# Shaping a minibinder against an ABM domain

A binding site that mixes oily and charged groups poses two problems at once: the binder must cover the nonpolar surface and supply partners for the polar groups it takes from water. Our example is an ABM domain-containing protein from Bacteroidota, approached with a helical 78-residue minibinder. All structures and binding outcomes here are computed, and none comes from an experiment.

Target sequence: MNAVKVEYTIKPEYRETNKKNIRRVMEALRLHPIAGMQYATFTDEQNPDTFIHINMARDEATMAKLNDVGEFQDFRKALKESHPLSPPKQTKLNLVDAGFKLS

Starting binder: MSLAERILDLLRRIREDADEEAAEELQDIFWPLAFTGQAEKAMRQVRAVGEGADAEELFRRAWESFGDPASLIRVLRQ

Folding the sequences together gives this model.
């Protein structure tokens, strides 16, 4: 299991665009799933411009396939060009357990 | 040239020459790595090709400031 948390804060005026771009990524992944990868994005309830991405993948190679998804490439480029207030910070996670079936 | 050697080359050009094109290219390498959890692996590879803690320190500083090219230049030239 390879798991990562990615956190960043955007400018308030970019909030709705960032959400729209993320929805397109998740729609693409629902239509063309990457086997062994589970990916979700949240905002911080107390800081609505702070986005948190949780990706859990079978292995490093599986997680890397995310960078081959066109919608994700578009999302990254648009986010970079929005000049977010903080660059993305990654934190590698170690699984303790999950109450749902992992792939 | 390996990805690690390219990263190290860009880091040194930014530090030594304030090379704005190198800073932009480094951002383009770092953004994909940021979303797939590859920062630590890339840092180890850069340390290995640079043969020391100096290369690792340059990587760390860049990683914390790669959000824009001006910040990269400022941080690496300190």
């Amino acid at each position: 299991m390879n798991a990562v948390k990615v956190e960043y804060t955007i400018k308030p005026e970019y909030r709705e665009t960032n959400k729209k771009n993320i929805r397109r990524v998740m729609e693409a992944l629902r239509l063309h799933p990457i086997a062994g990868m589970q990916y979700a994005t949240f905002t911080d309830e107390q800081n609505p411009d702070t986005f948190i991405h949780i990706n859990m993948a079978r292995d490093e190679a599986t997680m890397a396939k995310l960078n081959d998804v066109g919608e994700f490439q578009d999302f990254r480029k648009a986010l970079k060009e929005s000049h977010p207030l903080s660059p993305p910070k990654q934190t590698k996670l170690n699984l303790v357990d999950a109450g749902f079936k992992l792939s | 040239m390996s990805l690690a050697e390219r990263i190290l080359d860009l880091l040194r050009r930014i530090r030594e020459d304030a090379d704005e094109e190198a800073a932009e290219e480094l951002q383009d390498i770092f953004w994909p790595l940021a979303f797939t959890g590859q920062a630590e692996k890339a840092m180890r590879q850069v340390r290995a090709v640079g043969e020391g803690a100096d290369a690792e320190e340059l990587f760390r500083r860049a990683w914390e400031s790669f959000g824009d090219p001006a910040s990269l230049i400022r941080v690496l030239r300190q």

Initially, the binder's second helix places Phe35 among target residues from both strands and helices, while binder Glu24 and Asp28 form salt bridges with target Lys80. Each design modifies the template, meaning the best binder so far.

## 1. Positions 27 and 32

Swapping glutamine 27 to serine and proline 32 to aspartate, both in helix 2, is predicted to be neutral. Binder Ser27 hardly reaches target Lys80, against which glutamine packed. Asp32 gives up a backbone hydrogen bond to target Asn67 but gains one to Arg76, along with a salt bridge. Gains and losses may cancel, and the template stands.

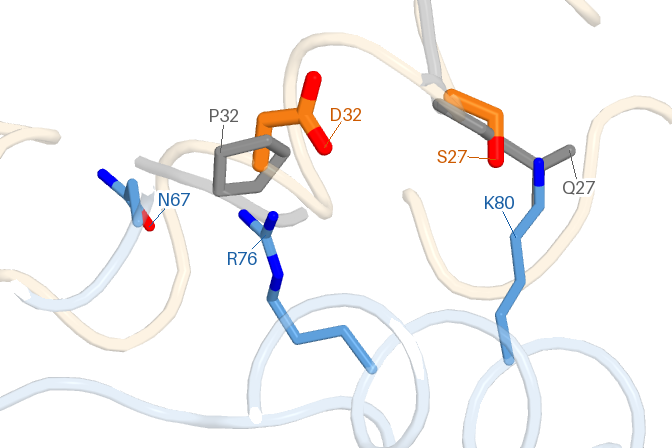
Glutamine 27 to serine and proline 32 to aspartate near target Asn67, Arg76 and Lys80, with old side chains gray, new ones orange and target residues blue. Here and below, any dashes link polar atoms that lie close in one sampled model; the text follows the consensus of the predictions, so the two can differ.

## 2. Position 38

Glutamine 38 to glutamate, in the loop after helix 2, is predicted to be deleterious. The backbone hydrogen bond to target Gln90 disappears, as does the salt bridge from binder Lys41 to target Glu60. A new negative charge may sit poorly near that glutamate. The swap is dropped.

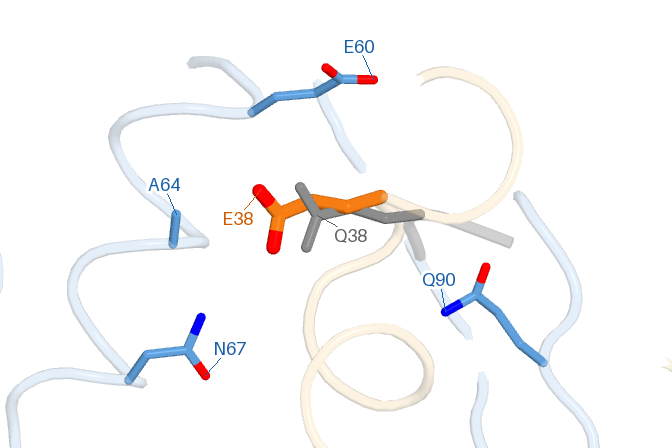
Glutamine 38 to glutamate, with target Glu60, Asn67 and Gln90.

## 3. Position 39

With alanine 39 to proline, in helix 3, the binder is predicted to bind better. Proline still packs against target Gln90, although backbone hydrogen bonds from binder positions 33, 38 and 39 to that residue are lost. Binder Thr36 gains packing against target Leu66 and Phe72 and a hydrogen bond to Asn67. The rigid ring may settle the preceding turn into a closer fit. This becomes the template.

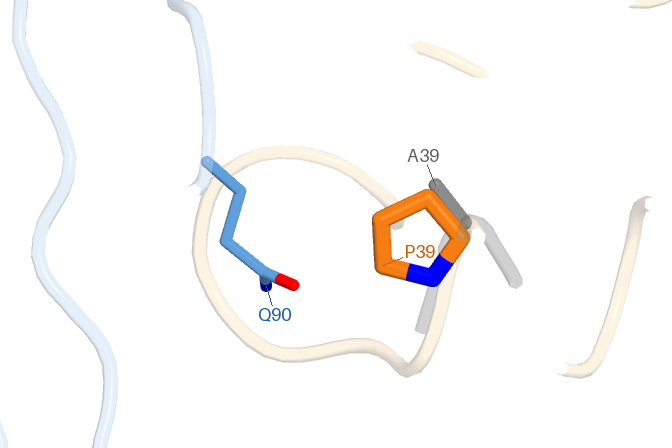
Alanine 39 to proline, beside target Gln90.

## 4. Position 34

Alanine 34 to tryptophan, in helix 2, is predicted to be severely damaging. Alanine packs against target Pro88 and makes a backbone hydrogen bond to Gln90. Tryptophan adds contact with Pro87 but loses that bond, and binder Trp31 leaves target Pro84. The large ring probably crowds a close approach, and alanine stays.

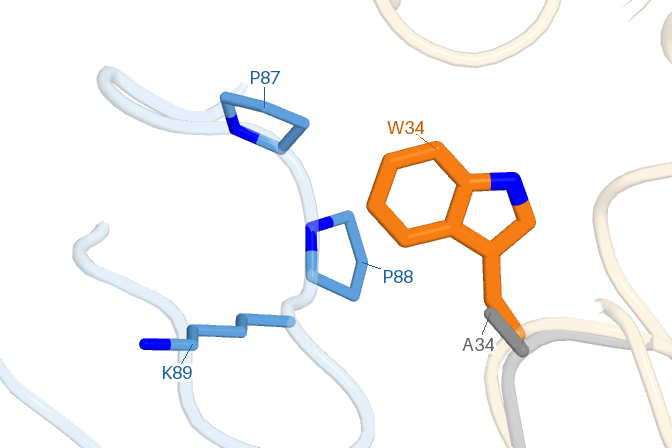
Alanine 34 to tryptophan, with target Pro87, Pro88 and Lys89.

## 5. Position 34

A worse binder is predicted for alanine 34 to glutamine. The new residue keeps alanine's contacts and adds hydrogen bonds to the target backbone at Pro88 and Gln90, so the contacts alone do not explain the decline. As with tryptophan, size may be the difficulty. The template is unchanged.

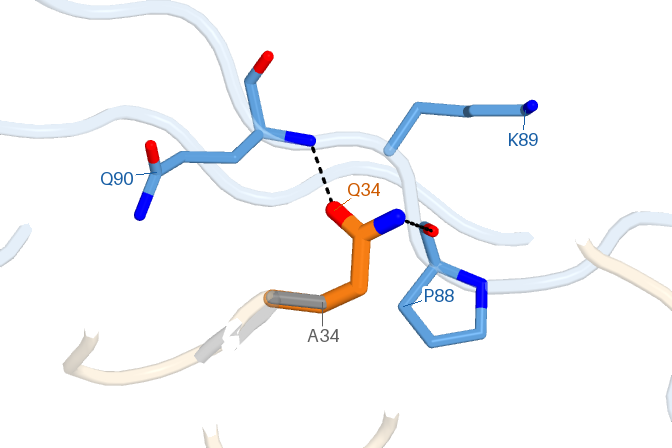
Alanine 34 to glutamine, with target Pro88, Lys89 and Gln90.

## 6. Position 38

Glutamine 38 to arginine is predicted to be tolerated, with no clear gain. In the present template, glutamine packs against target Glu60 and hydrogen-bonds to Asn2 and Lys92. Arginine keeps the packing and exchanges those bonds for a salt bridge to Glu60, apparently an even trade. Glutamine remains.

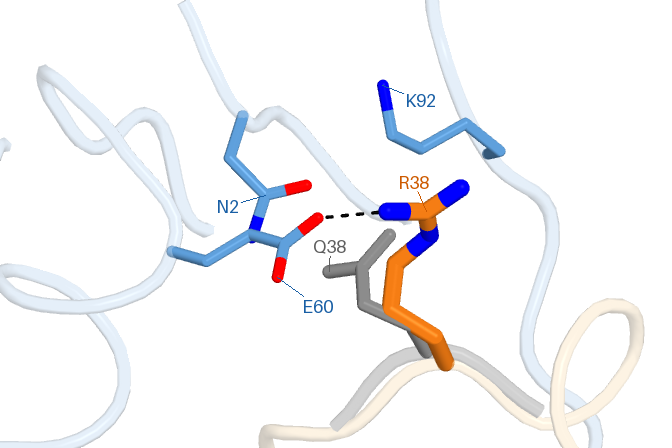
Glutamine 38 to arginine, among target Asn2, Glu60 and Lys92.

## 7. Positions 31 and 32

Together, tryptophan 31 to isoleucine and proline 32 to aspartate are predicted to be advantageous. Tryptophan lay across target Leu79, Lys80, Pro84 and Pro88, whereas the smaller isoleucine rests against Arg76 and Lys80. Asp32 replaces proline's packing against Arg76 with a salt bridge, a natural match for that positive charge. Neither swap is tested alone, so the credit belongs to the pair, and both enter the template.

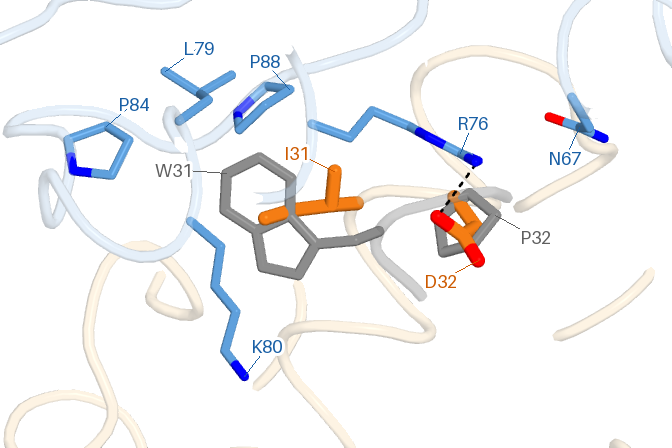
Tryptophan 31 to isoleucine and proline 32 to aspartate, with target Arg76, Leu79, Lys80, Pro84 and Pro88.

## 8. Position 28

For aspartate 28 to tyrosine, in helix 2, the prediction is worse binding. Tyrosine still packs against target Lys80 but cannot form aspartate's salt bridge, and binder Glu24 loses its backbone hydrogen bond to the same lysine. Charge pairing seems to matter more than bulk here, and aspartate is kept.

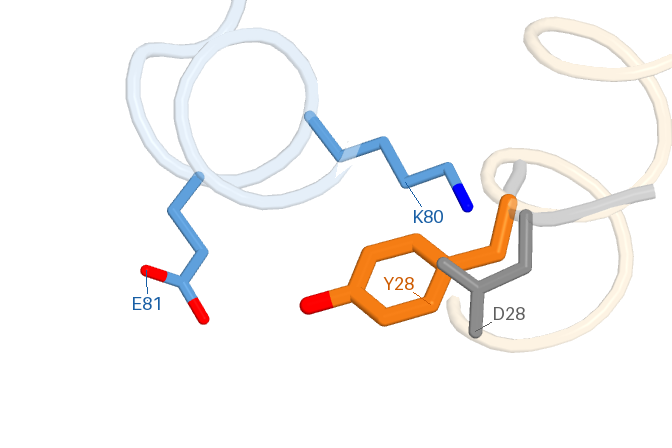
Aspartate 28 to tyrosine, near target Lys80 and Glu81.

## 9. Position 31

Isoleucine 31 to tyrosine is predicted to be neutral. The ring keeps contact with target Lys80 and reaches Leu79 and Pro88 in place of Arg76, while the bond from binder Glu24 to Lys80 is lost. This position appears to accept different packing arrangements. The template retains isoleucine.

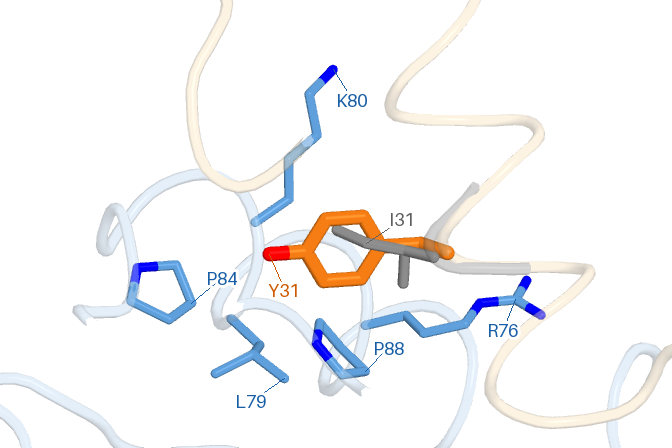
Isoleucine 31 to tyrosine, with target Arg76, Leu79, Lys80 and Pro88.

## 10. Positions 38 and 69

Combining glutamine 38 to tryptophan with proline 69 to leucine, in helix 5, is predicted to be damaging. Trp38 lies against target Asn2, Glu60 and Lys92 but lacks glutamine's hydrogen bond to Lys92. Leu69 abandons proline's contact with target His83, which binder Asp68 also loses. Either swap could be responsible, and neither is kept.

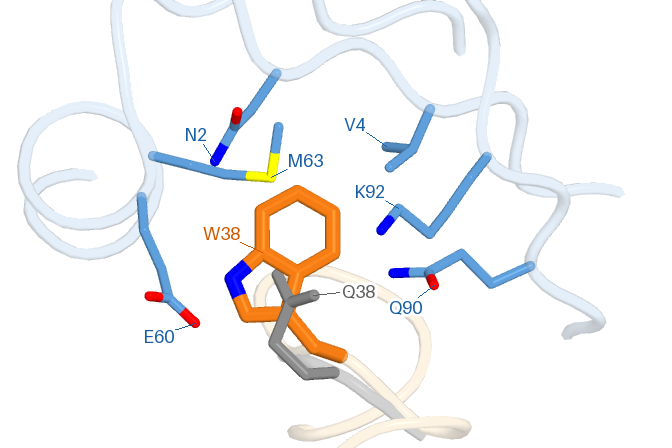
Glutamine 38 to tryptophan, with target Asn2, Glu60 and Lys92.

## 11. Position 35

Phenylalanine 35 to isoleucine is predicted to be highly deleterious. Phenylalanine sits among target Val6, Tyr8, His53, Phe72, Phe75, Leu79 and Pro88; with isoleucine, the binder can no longer be placed reliably on the target. A shorter, branched side chain presumably cannot fill this largely nonpolar pocket as a flat ring does. Phenylalanine stays.

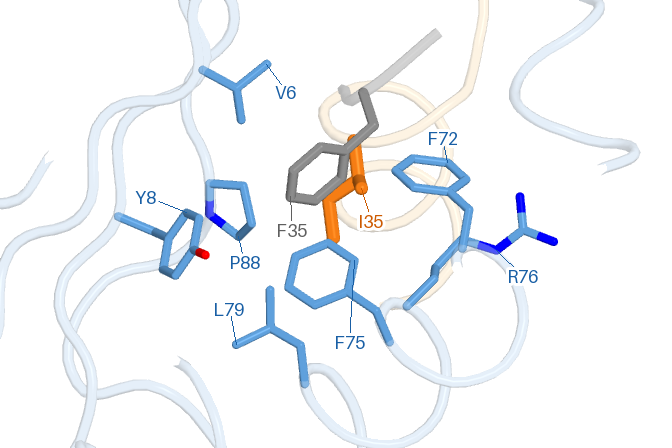
Phenylalanine 35 to isoleucine, among target Val6, Tyr8, Phe72, Phe75, Leu79 and Pro88.

## 12. Positions 32 and 34

The design with aspartate 32 to alanine and alanine 34 to isoleucine is predicted to bind worse. Ala32 forfeits the salt bridge to target Arg76. Ile34 keeps alanine's contacts and reaches target Val6, but binder Phe66 loses Pro88. Lost charge pairing and crowding are both plausible causes. Both swaps are set aside.

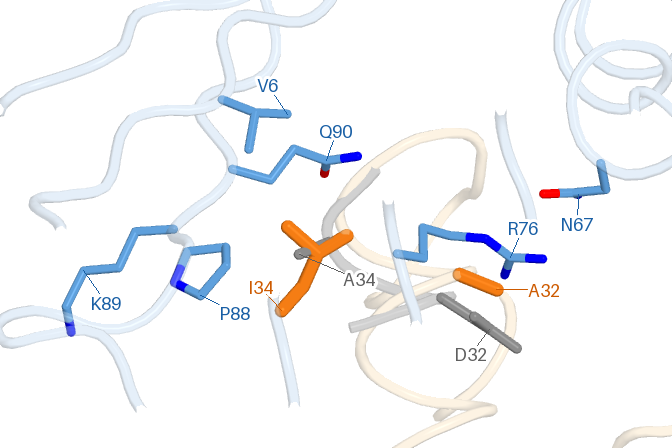
Aspartate 32 to alanine and alanine 34 to isoleucine, with target Val6, Arg76, Pro88 and Gln90.

## 13. Position 33

Much worse binding is predicted for leucine 33 to histidine, in helix 2. Both residues only graze target Gln90, so direct contact explains little. Elsewhere, binder Glu24 and Gln27 lose contacts with target Lys80, and Pro69 leaves His83. Leucine may support the binder's own fold, and it is retained.

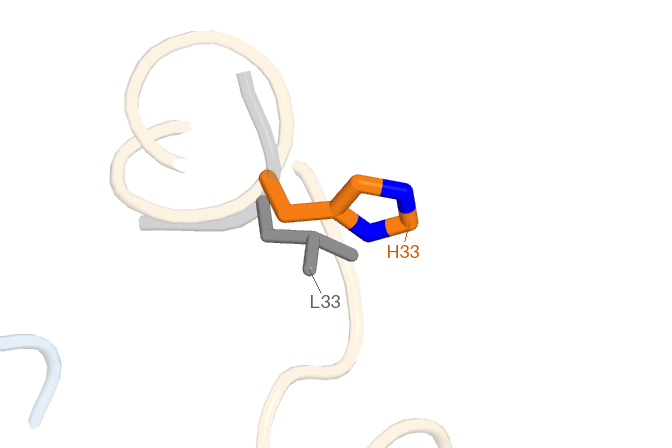
Leucine 33 to histidine, with no target residue near enough to be shown.

## 14. Position 66

Phenylalanine 66 to aspartate, in the loop before helix 5, is predicted to be very damaging. The ring packs against target Pro87 and Pro88, whereas aspartate scarcely meets Pro87. Binder Asp68 and Pro69 also lose target His83. A short, charged group is probably a poor cover for proline rings. The template stands.

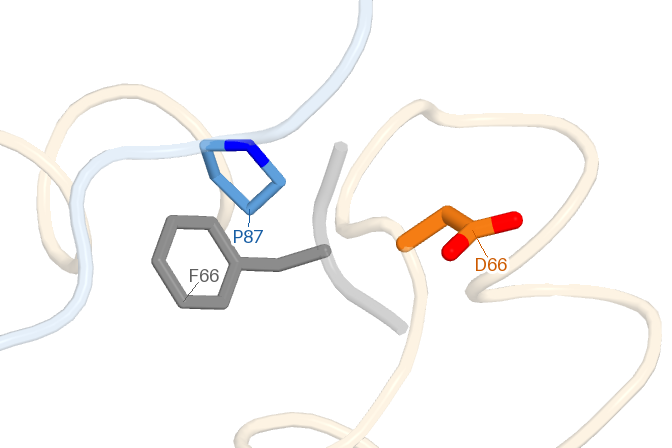
Phenylalanine 66 to aspartate near target Pro87, with the old binder superimposed on the new pose.

## 15. Position 67

Glycine 67 to threonine, in the same loop, is predicted to be beneficial. Glycine has no side chain and only skims the target. Threonine packs against target Pro84, Ser86 and Pro87, although binder Pro69 loses His83. It likely fills a gap and may also stiffen the loop. The swap joins the template.

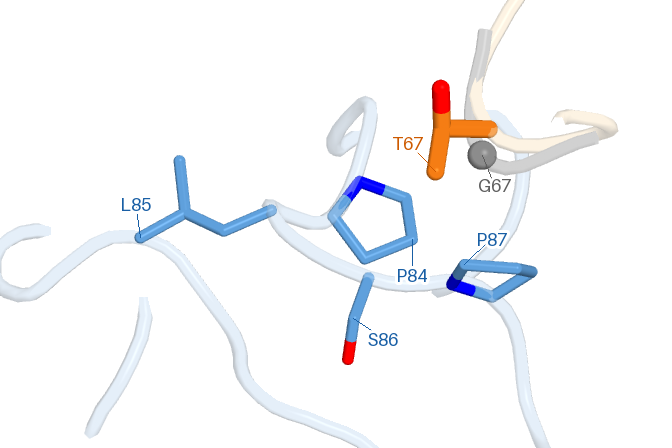
Glycine 67 to threonine, along target Pro84, Leu85, Ser86 and Pro87.

## 16. Positions 35 and 66

Pairing phenylalanine 35 to alanine with phenylalanine 66 to tyrosine is predicted to be severely deleterious. No dependable bound arrangement emerges, so the new contacts cannot be read. Given design 11, emptying the pocket around binder position 35 is the likely cause, but Tyr66 cannot be judged separately. Both phenylalanines remain.

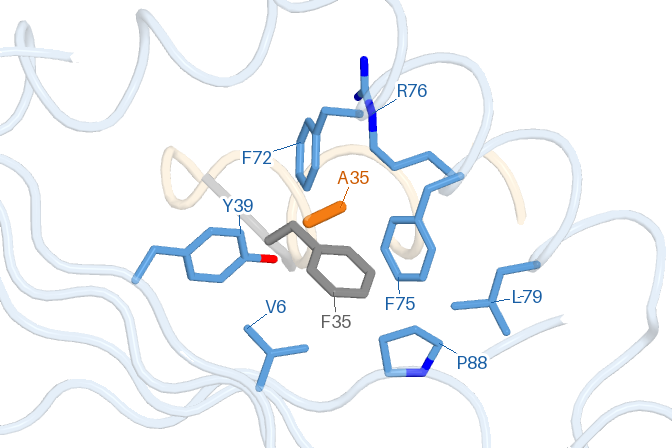
Phenylalanine 35 to alanine, with target Val6, Tyr39, Phe72, Phe75, Leu79 and Pro88.

## 17. Position 66

With phenylalanine 66 to valine, the binder is predicted to bind far worse. Valine holds target Pro87 but misses Pro88, and a new salt bridge from binder Glu24 to target Lys80 does not compensate. Taken with aspartate, this suggests that the position needs reach as well as nonpolar character. The swap is discarded.

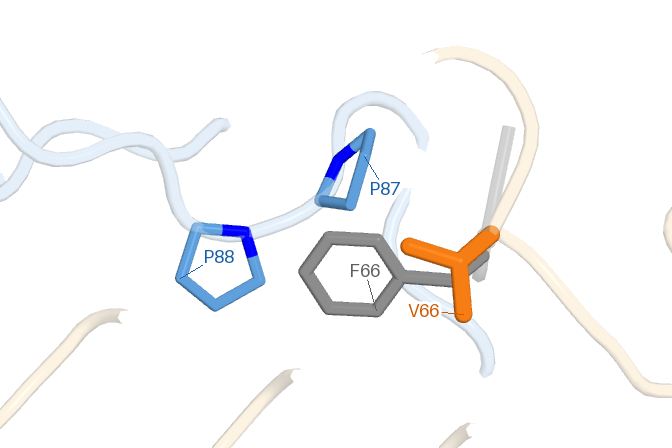
Phenylalanine 66 to valine, beside target Pro87 and Pro88.

## The resulting binder

Design 15 is the best overall, carrying Ile31, Asp32, Pro39 and Thr67. It is predicted to bind far better than the starting binder, through a confidently modelled interface.

Final sequence: MSLAERILDLLRRIREDADEEAAEELQDIFIDLAFTGQPEKAMRQVRAVGEGADAEELFRRAWESFTDPASLIRVLRQ

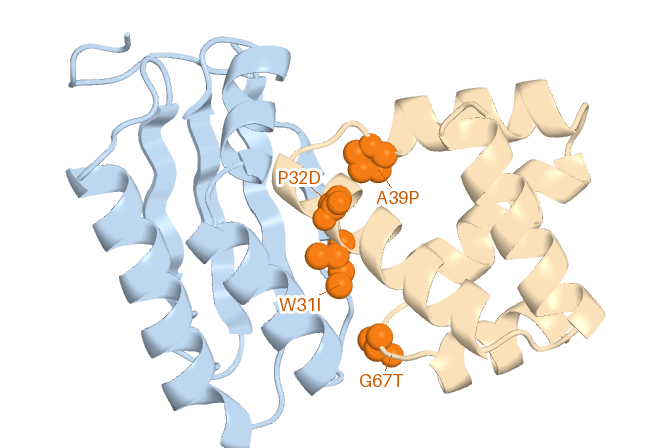
The final complex, with the target pale blue, the binder pale orange and side chains that differ from the start as orange spheres.

## What this target wants

The predictions favor two aromatic anchors on the binder: Phe35 in the pocket lined by target Val6, Tyr8, Phe72, Phe75 and Leu79, and Phe66 across target Pro87 and Pro88. Beside them, they favor small Ala34, rigid Pro39 and Thr67 against the target's proline-rich loop. Binder Asp28 complements target Lys80, and Asp32, adopted together with Ile31, complements Arg76. Position 31 also accepts tyrosine, while position 38 takes glutamine or arginine.

The predictions argue against shrinking either anchor, enlarging position 34, removing the charge at 28 or putting glutamate at 38. They also favor keeping Leu33, which hardly meets the target but may hold the binder in shape.